Mutating an antibody against a DUF732 protein

The target is a DUF732 domain-containing protein from Mycobacteriaceae, possibly just one domain of it. Its binding site combines helical surface with an alanine-rich loop and a second short loop.

Target sequence: MAGFALGSAATAHAQTDDERFVNAVDTLGIETAATAEELPAVGHHVCDMLTAGLVGNPNPVPAVRGVVTTLAGNGMSKEQAVGLMRASSAVYCPQFARFMGR

Starting antibody Fv: VH: EVQLVESGGGLVQPGGSLRLSCAASGFSDIFVSYHWVRQAPGKGLEWVASIFTPDGSTYYADSVKGRFTISADTSKNTAYLQMNSLRAEDTAVYYCARLNNLKSPKNRNDYWGQGTLVTVSS VL: DIQMTQSPSSLSASVGDRVTITCRASQSIGNRLAWYQQKPGKAPKLLIYSASTLASGVPSRFSGSRSGTDFTLTISSLQPEDFATYYCQQRYRSPSTFGQGTKVEIK

The two are predicted to dock like this:
């Protein structure tokens, strides 16, 4: 994580990162049994996988493909896996968002 | 073929300890929670504890906090429930459940073992 | 803790009847509600998650719905294999509490 944890207590009407992530997952139509407490951990885990594969690696393609393959291996479609990876990176590891394509 | 097998149940005196195991096989998904759910004879289901494997977070029912510890070894696809300071009211069939938290058309089921009986009696 | 109040505790019905079981959460849980079926001596079986989504292999006569904090399991035409005990469970936050169960018996 290329930053520090954001304090959520000070902003009225602003969504926390976790709230934004939960809303993004719901918009993608990903069926989830994760609790509202657990779902952000999915996003952070995706960012951990991206970090492990991207940092120090001049070619991003194997890392990005590997994350999609891992998520799809959990039973979601490749389209949902790409969406989840994009939502995770946009919210929790934006330094990697440029590798997600369009 | 997917399978969840509980083991470690038995007869124990009050104040004693038991360790339950829940061995999962045939699964490839990693975004999962393991849950222990118990059912006293003739009673309904009571949630006991869970562990969310991606970050290792654990959660407990008030009735077992401080006495029970849930853990998981993801490399072995196995969850454990360490039960200490057992009481007569802990007598139940203990079920392990493995819930895929990223359900989709390919994986819309949870999986449950057949249960292991724990009897706490003098 | 979120309490799940399930009603009725039991009901008698005939094959072909429409059966409705309700569950009320003590606070908002969104759609994070599951329904389970349990037969004697067996583990619970997931029927519905996210309030209204059928688990794989569950017959379409089962449906779930939500109105605020009130959740309903409906069996549109009861079959002989549907005589069982049904539980709701909230999956919003720990402890992931169950309702007390509804036993569906043959009339």
């Amino acid at each position: 994580m290329a930053g520090f944890a954001l304090g959520s207590a000070a902003t009225a009407h602003a969504q926390t990162d976790d709230e934004r992530f939960v809303n993004a997952v719901d918009t993608l139509g990903i069926e989830t049994a994760a609790t509202a407490e657990e779902l952000p951990a999915v996003g952070h885990h995706v960012c951990d996988m991206l970090t492990a594969g991207l940092v120090g690696n001049p070619n991003p393609v194997p890392a990005v493909r590997g994350v999609v393959t891992t998520l799809a291996g959990n039973g979601m479609s490749k389209e949902q896996a790409v969406g989840l990876m994009r939502a995770s990176s946009a919210v929790y590891c934006p330094q990697f968002a440029r590798f997600m394509g369009r | 073929e997917v399978q969840l097998v509980e083991s470690g149940g038995g007869l124990v005196q009050p104040g004693g300890s038991l360790r339950l195991s829940c061995a999962a096989s045939g699964f490839s998904d990693i975004f999962v929670s393991y849950h222990w759910v118990r059912q006293a004879p003739g009673k309904g289901l009571e949630w006991v504890a869970s562990i969310f494997t991606p970050d290792g977070s654990t959660y407990y029912a008030d009735s077992v906090k401080g006495r029970f510890t849930i853990s998981a070894d993801t490399s072995k696809n196995t969850a454990y429930l360490q039960m200490n300071s057992l009481r007569a009211e802990d007598t139940a069939v203990y079920y392990c459940a493995r819930l895929n938290n990223l359900k989709s058309p390919k994986n819309r089921n949870d999986y449950w073992g057949q249960g292991t009986l724990v009897t706490v009696s003098s | 803790d979120i309490q799940m109040t399930q009603s009725p505790s039991s009901l008698s019905a005939s094959v072909g009847d429409r059966v409705t079981i309700t569950c009320r959460a003590s606070q908002s849980i969104g759609n994070r509600l599951a329904w389970y079926q349990q037969k004697p001596g067996k583990a619970p079986k997931l029927l519905i998650y996210s309030a209204s989504t059928l688990a794989s292999g569950v017959p379409s006569r089962f449906s779930g719905s939500r109105s605020g904090t009130d959740f309903t399991l409906t069996i549109s035409s009861l079959q002989p294999e549907d005589f069982a005990t049904y539980y709701c469970q909230q999956r919003y936050r720990s402890p992931s509490t169950f309702g007390q169960g509804t036993k569906v018996e043959i009339k």

Numbering is sequential along each chain. Nothing here is measured: every structure and outcome is a computational prediction. Each mutant is made from, and compared with, the working design, the best one so far.

Does heavy-chain N100P undermine what the working design already does well? No, it is predicted to keep pace. Asn100, in CDR-H3, only brushes target Ala33 and Asn74, and proline still brushes Ala33, so there seems little to lose. The mutation is not kept.

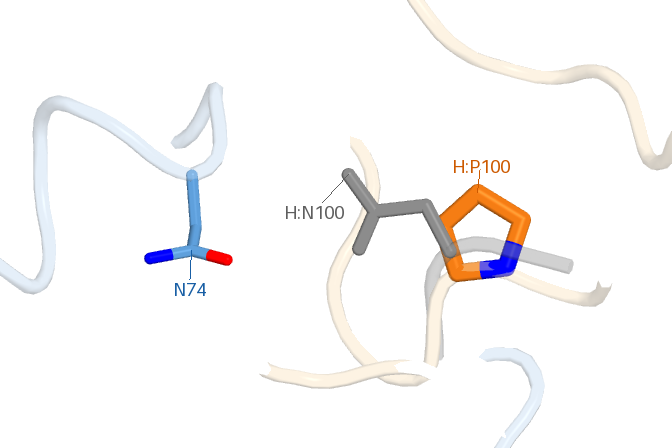
Heavy-chain N100P beside target Asn74, with the old side chain gray, the new one orange and the target blue. The close-ups each come from a single predicted structure, whose polar contacts are dashed; the text goes by what most predictions agree on, which may be fewer bonds.

Do heavy-chain F31R and light-chain R32K together improve or spoil binding? They are predicted to spoil it badly. Heavy-chain Phe31, in CDR-H1, rests against target Val42, His45, Leu71 and Asn74. Light-chain Arg32, in CDR-L1, hydrogen-bonds to the backbone of target Ala34 and leans on Thr35. The mutant cannot be placed reliably on the target and is dropped. A charge probably suits the partly hydrophobic patch poorly, but either mutation could be responsible.

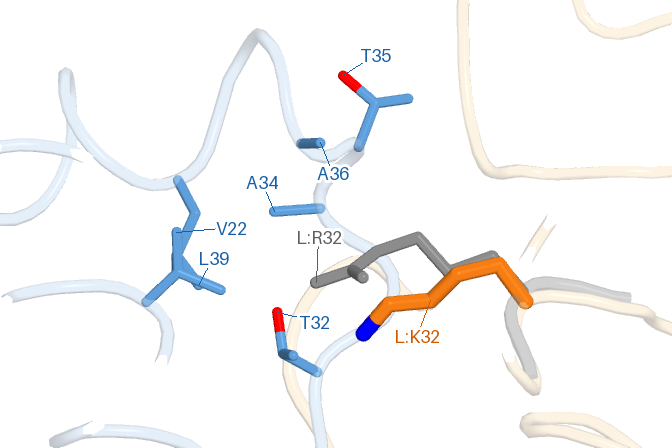
Light-chain R32K, overlaid on the working design's pose, near target Ala34 and Thr35.

Is binding diminished in the heavy-chain N101L mutant? No, predicted binding is enhanced. Like asparagine, leucine at this CDR-H3 position makes a backbone-to-backbone hydrogen bond with target Ala33 and lies against Ala34; its backbone also bonds to target Thr32. A nonpolar side chain may sit more comfortably beside these alanines. This mutant becomes the working design.

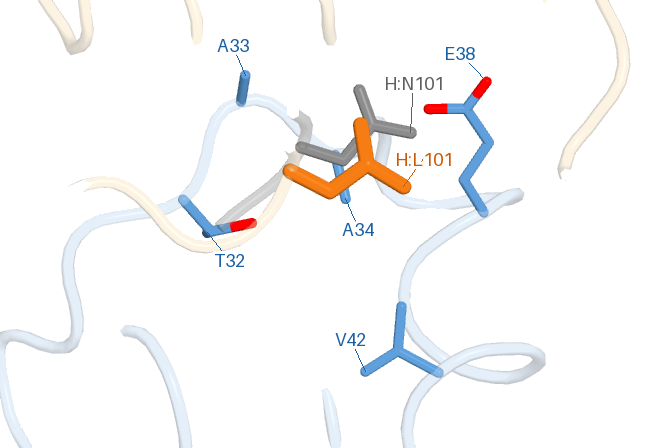
Heavy-chain N101L with target Thr32, Ala33 and Ala34.

Does the heavy-chain D29Y mutant bind less or more avidly than the working design? About equally, by prediction. Both residues at this CDR-H1 position contact target Asn74. Elsewhere, heavy-chain Phe52 reaches target Glu38, while heavy-chain Pro54 and Tyr59 lose contacts with target His45 and Glu37, respectively. The ring finds no new partner, and aspartate stays.

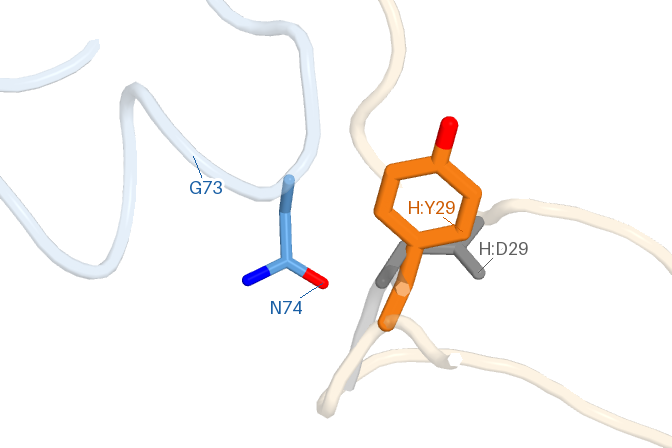
Heavy-chain D29Y beside target Gly73 and Asn74.

Could light-chain R32S and Y92T cost the antibody some of its grip? Yes, the modelled grip loosens greatly. In the working design, light-chain Arg32 forms a salt bridge with target Asp26 besides its loop contacts. Light-chain Tyr92, in CDR-L3, lies against target Ala36 and bonds to it backbone to backbone. The short replacements probably cannot span the same surface, but no dependable complex emerges and their effects cannot be separated. Both are discarded.

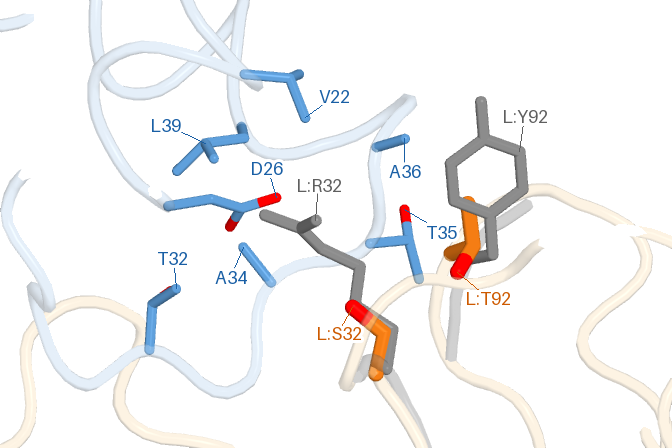
Light-chain R32S and Y92T, overlaid on the working design's pose, near target Asp26, Thr35 and Ala36.

Does light-chain R91N undermine the working design? Yes, predicted binding suffers. Arg91, in CDR-L3, skims the target loop from Ala33 to Ala36. Asparagine gains a hydrogen bond to the Ala33 backbone, but light-chain Arg93 loses contact with target Glu37. A new hydrogen bond need not bring a net gain, and arginine stays.

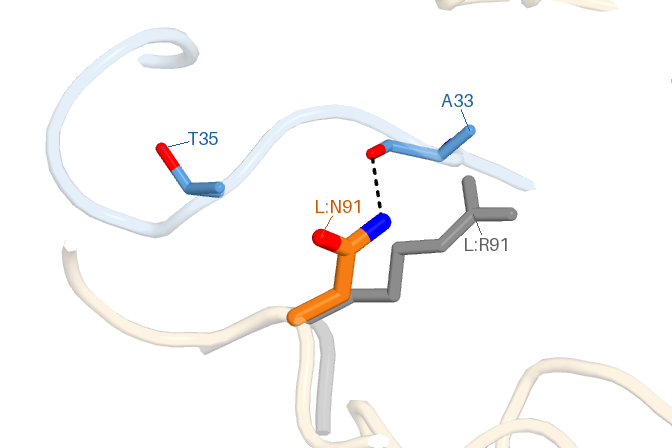
Light-chain R91N with target Ala33 and Thr35.

Does heavy-chain D29T tend to improve or spoil binding? It tends to spoil it in the prediction. Threonine hydrogen-bonds to target Asn74, which aspartate simply rests against. However, heavy-chain Phe31 and Asn100 lose their bonds to Asn74, and heavy-chain Tyr59 loses its bond to target Glu37. The exchange may be unfavorable, though the contacts do not settle the cause. It is not kept.

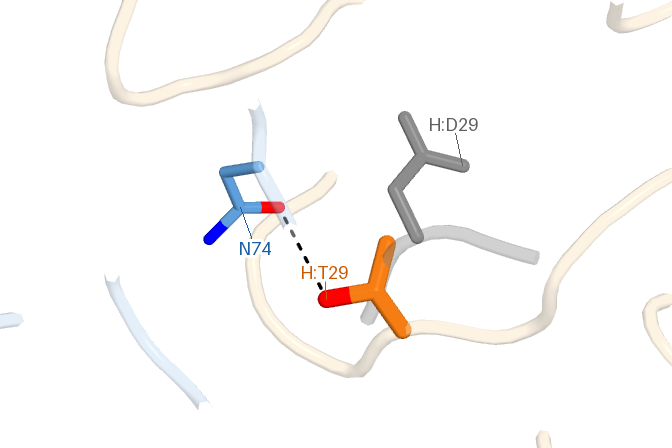
Heavy-chain D29T beside target Asn74.

Is binding diminished in the light-chain R32L mutant? Yes, computed binding is diminished. Leucine merely grazes target Ala34 and Ala36, giving up the Asp26 salt bridge, the Ala34 hydrogen bond and the Thr35 contact. New contacts elsewhere, including heavy-chain Ser33 with target Glu38, do not compensate. This single mutation suggests that arginine's charge and reach matter, and arginine is retained.

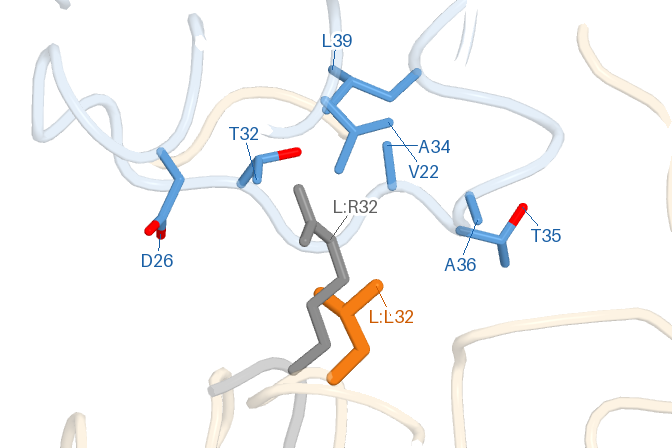
Light-chain R32L near target Asp26, Ala34, Thr35 and Ala36.

Does the heavy-chain F31W mutant bind less or more avidly? It is expected to bind about equally. Tryptophan covers the same target residues as phenylalanine: Val42, His45, Met49, Leu71 and Asn74, although the backbone bond to Asn74 disappears. The patch apparently accepts a larger ring without rewarding it, so the working design is unchanged.

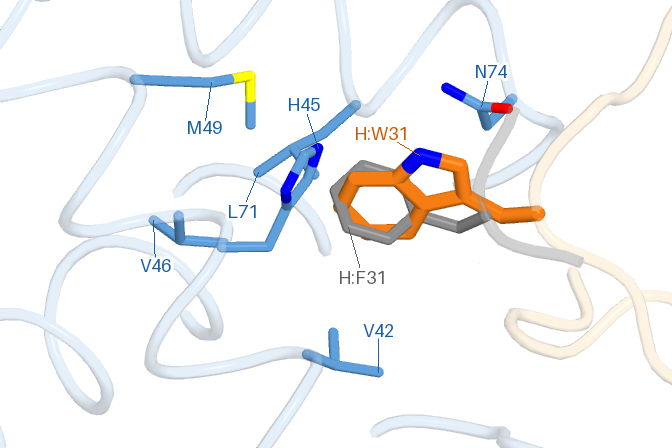
Heavy-chain F31W with target Val42, His45, Met49, Leu71 and Asn74.

Could light-chain R91Y cost some grip? Yes, the predicted grip loosens. Tyrosine, like arginine, only skims the target's alanine-rich loop. Some contacts form elsewhere, but heavy-chain Leu101 loses its bond to target Thr32, and light-chain Arg93 leaves target Glu37. Asparagine caused that second loss too, so Arg91 may help position its neighbors. It stays.

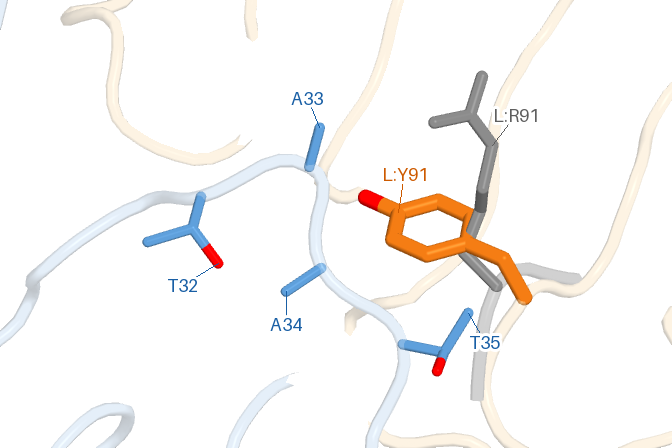
Light-chain R91Y along target Thr32 to Thr35.

Does heavy-chain F31Y undermine what the working design does well? No, it is predicted to build on it. Tyrosine keeps the contacts with target Val42, His45, Leu71 and Asn74, loses Met49, and adds a hydrogen bond to His45. Its hydroxyl plausibly supplies what phenylalanine and tryptophan do not, outweighing some losses elsewhere. This mutant becomes the working design.

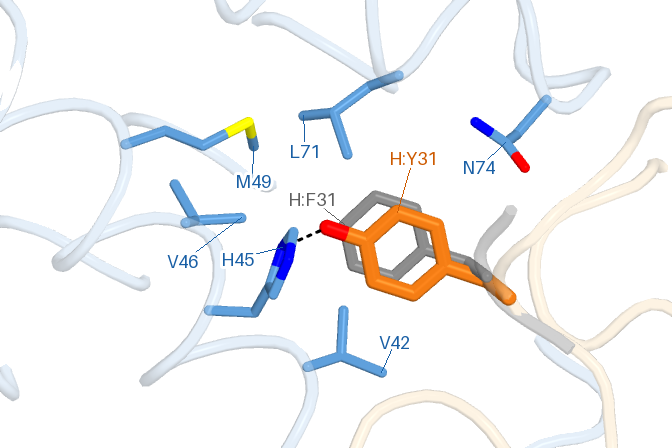
Heavy-chain F31Y with target Val42, His45, Leu71 and Asn74.

Do heavy-chain D29N and light-chain R32K improve or spoil binding? They spoil predicted binding severely. Heavy-chain residue 29 only brushes target Asn74 either way. Light-chain Lys32 keeps the positive charge but loses the salt bridge to target Asp26 and the bond to Ala34, perhaps because it lacks arginine's longer, forked tip. Heavy-chain Tyr31 and Asn100 also lose bonds to target Asn74. Neither mutation can be blamed alone, and both are dropped.

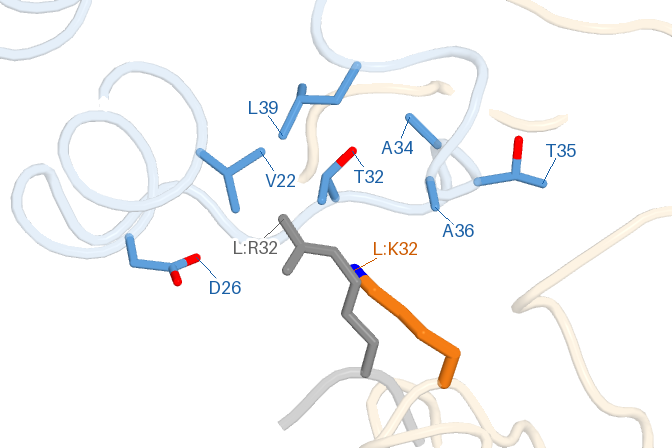
Light-chain R32K near target Asp26, Thr32 and Ala34.

With heavy-chain P54L and light-chain S94A, is binding diminished? No, modelled binding is enhanced. In CDR-H2, proline has no lasting contact, whereas leucine reaches target Ala41 and His45. In CDR-L3, alanine gives up serine's side-chain hydrogen bond to target Glu37 but keeps the backbone one. Heavy-chain Tyr31 and Asn100 lose bonds to target Asn74 here too, so those bonds appear dispensable. Added nonpolar packing may explain the gain, though neither mutation is tested alone. Both join the working design.

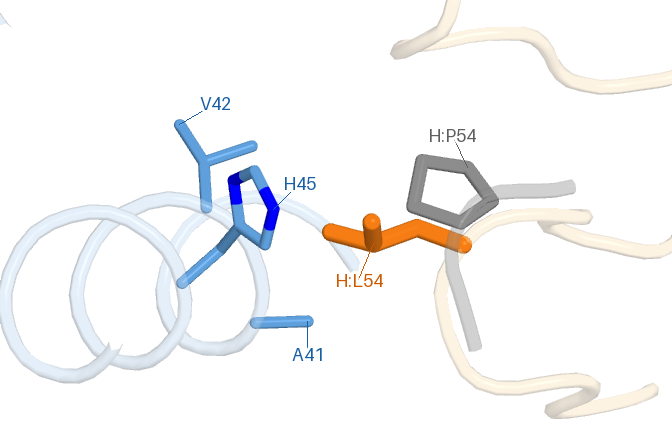
Heavy-chain P54L with target Ala41, Val42 and His45.

Does the mutant with heavy-chain D29Y and L102F bind less or more avidly? About equally, as computed. Tyr29 settles against target Asn74, which aspartate only grazes. Phe102, in CDR-H3, keeps leucine's contacts with target Thr32 and Met76 and adds Val42. The extra contact brings no clear benefit, and neither mutation is kept.

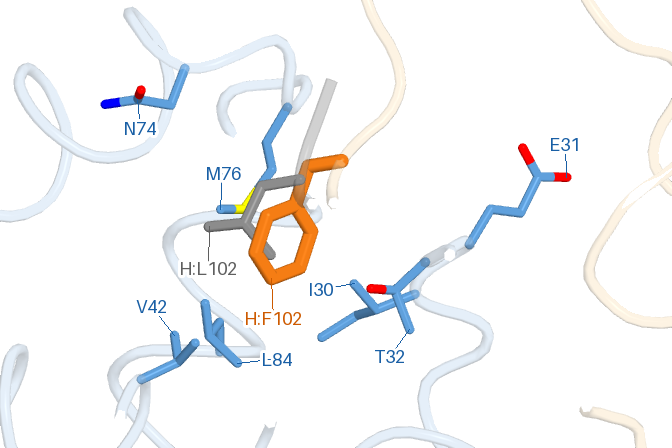
Heavy-chain L102F with target Thr32, Val42 and Met76.

Could heavy-chain S104D and R108W cost some grip? No, the predicted grip stays about as before. Both lie in CDR-H3. Asp104 retains the backbone bond with target Gly75, trading serine's side-chain bond there for contact with Met76. Trp108 reaches target Ala33, where arginine had no stable contact, but light-chain Arg91 loses its bond to that residue. Gains and losses may cancel, and the pair is set aside.

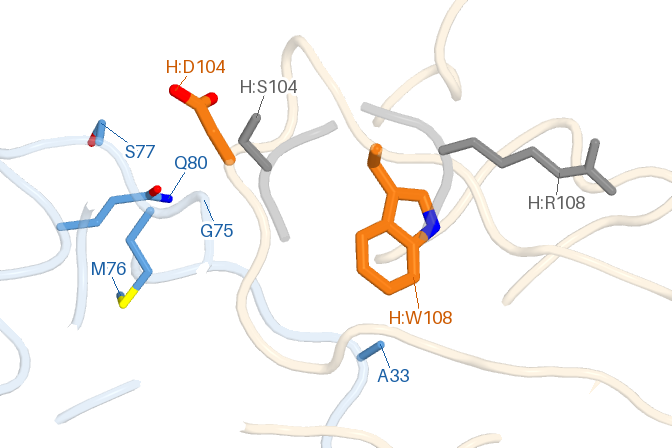
Heavy-chain S104D and R108W near target Ala33, Gly75 and Met76.

Do heavy-chain L102F and K103Q undermine the working design? No, the mutant is predicted to keep pace. Phe102 extends beyond target Thr32 and Met76 to Val42, Gln80 and Leu84. Where lysine brushes target Asn74 and Gly75, glutamine bonds through its backbone to target Ser77 and Gln80. Losses elsewhere, including the bond from light-chain Arg32 to target Ala34, may offset this. Neither mutation is carried forward.

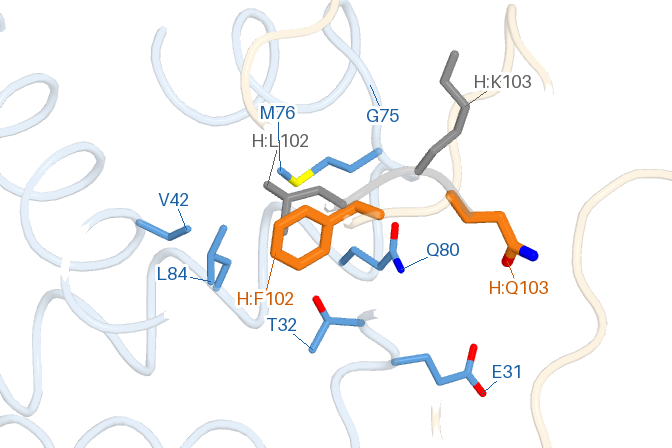
Heavy-chain L102F and K103Q near target Thr32, Met76, Gln80 and Leu84.

The best design overall carries heavy-chain F31Y, P54L and N101L with light-chain S94A. It is predicted to bind far better than the start, with a confidently modelled interface.

Its sequence: VH: EVQLVESGGGLVQPGGSLRLSCAASGFSDIYVSYHWVRQAPGKGLEWVASIFTLDGSTYYADSVKGRFTISADTSKNTAYLQMNSLRAEDTAVYYCARLNLLKSPKNRNDYWGQGTLVTVSS VL: DIQMTQSPSSLSASVGDRVTITCRASQSIGNRLAWYQQKPGKAPKLLIYSASTLASGVPSRFSGSRSGTDFTLTISSLQPEDFATYYCQQRYRAPSTFGQGTKVEIK

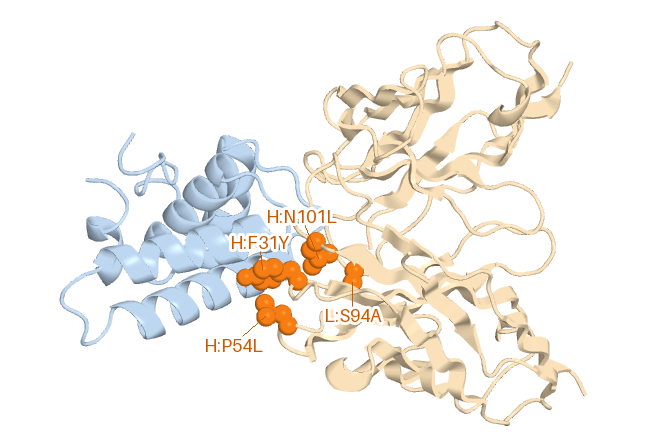
The final complex, with the target pale blue, the antibody pale orange and the mutated side chains as orange spheres.

What does this target want from a binder? On its helical surface around Ala41, Val42, His45 and Leu71, the predictions favor aromatic and nonpolar side chains. Heavy-chain Tyr31 both packs there and hydrogen-bonds to target His45, supported by heavy-chain Phe52 and Leu54, the latter tested only alongside light-chain Ala94.

Along the loops, the favored design relies on backbone hydrogen bonds: heavy-chain Leu101 to target Ala33, light-chain Tyr92 and Ala94 to target Ala36 and Glu37, and heavy-chain Ser104 to target Gly75. Leucine is preferred to asparagine at heavy-chain 101. Arginine is preferred at light-chain 32, where it pairs with target Asp26, and at light-chain 91, despite modest direct contact.

The predictions argue against replacing either arginine, against threonine at heavy-chain 29 and, on paired evidence only, against removing the rings at heavy-chain 31 or light-chain 92. Extra bulk at heavy-chain 29, 102 or 108 is tolerated in the mutants tried, but brings no predicted gain.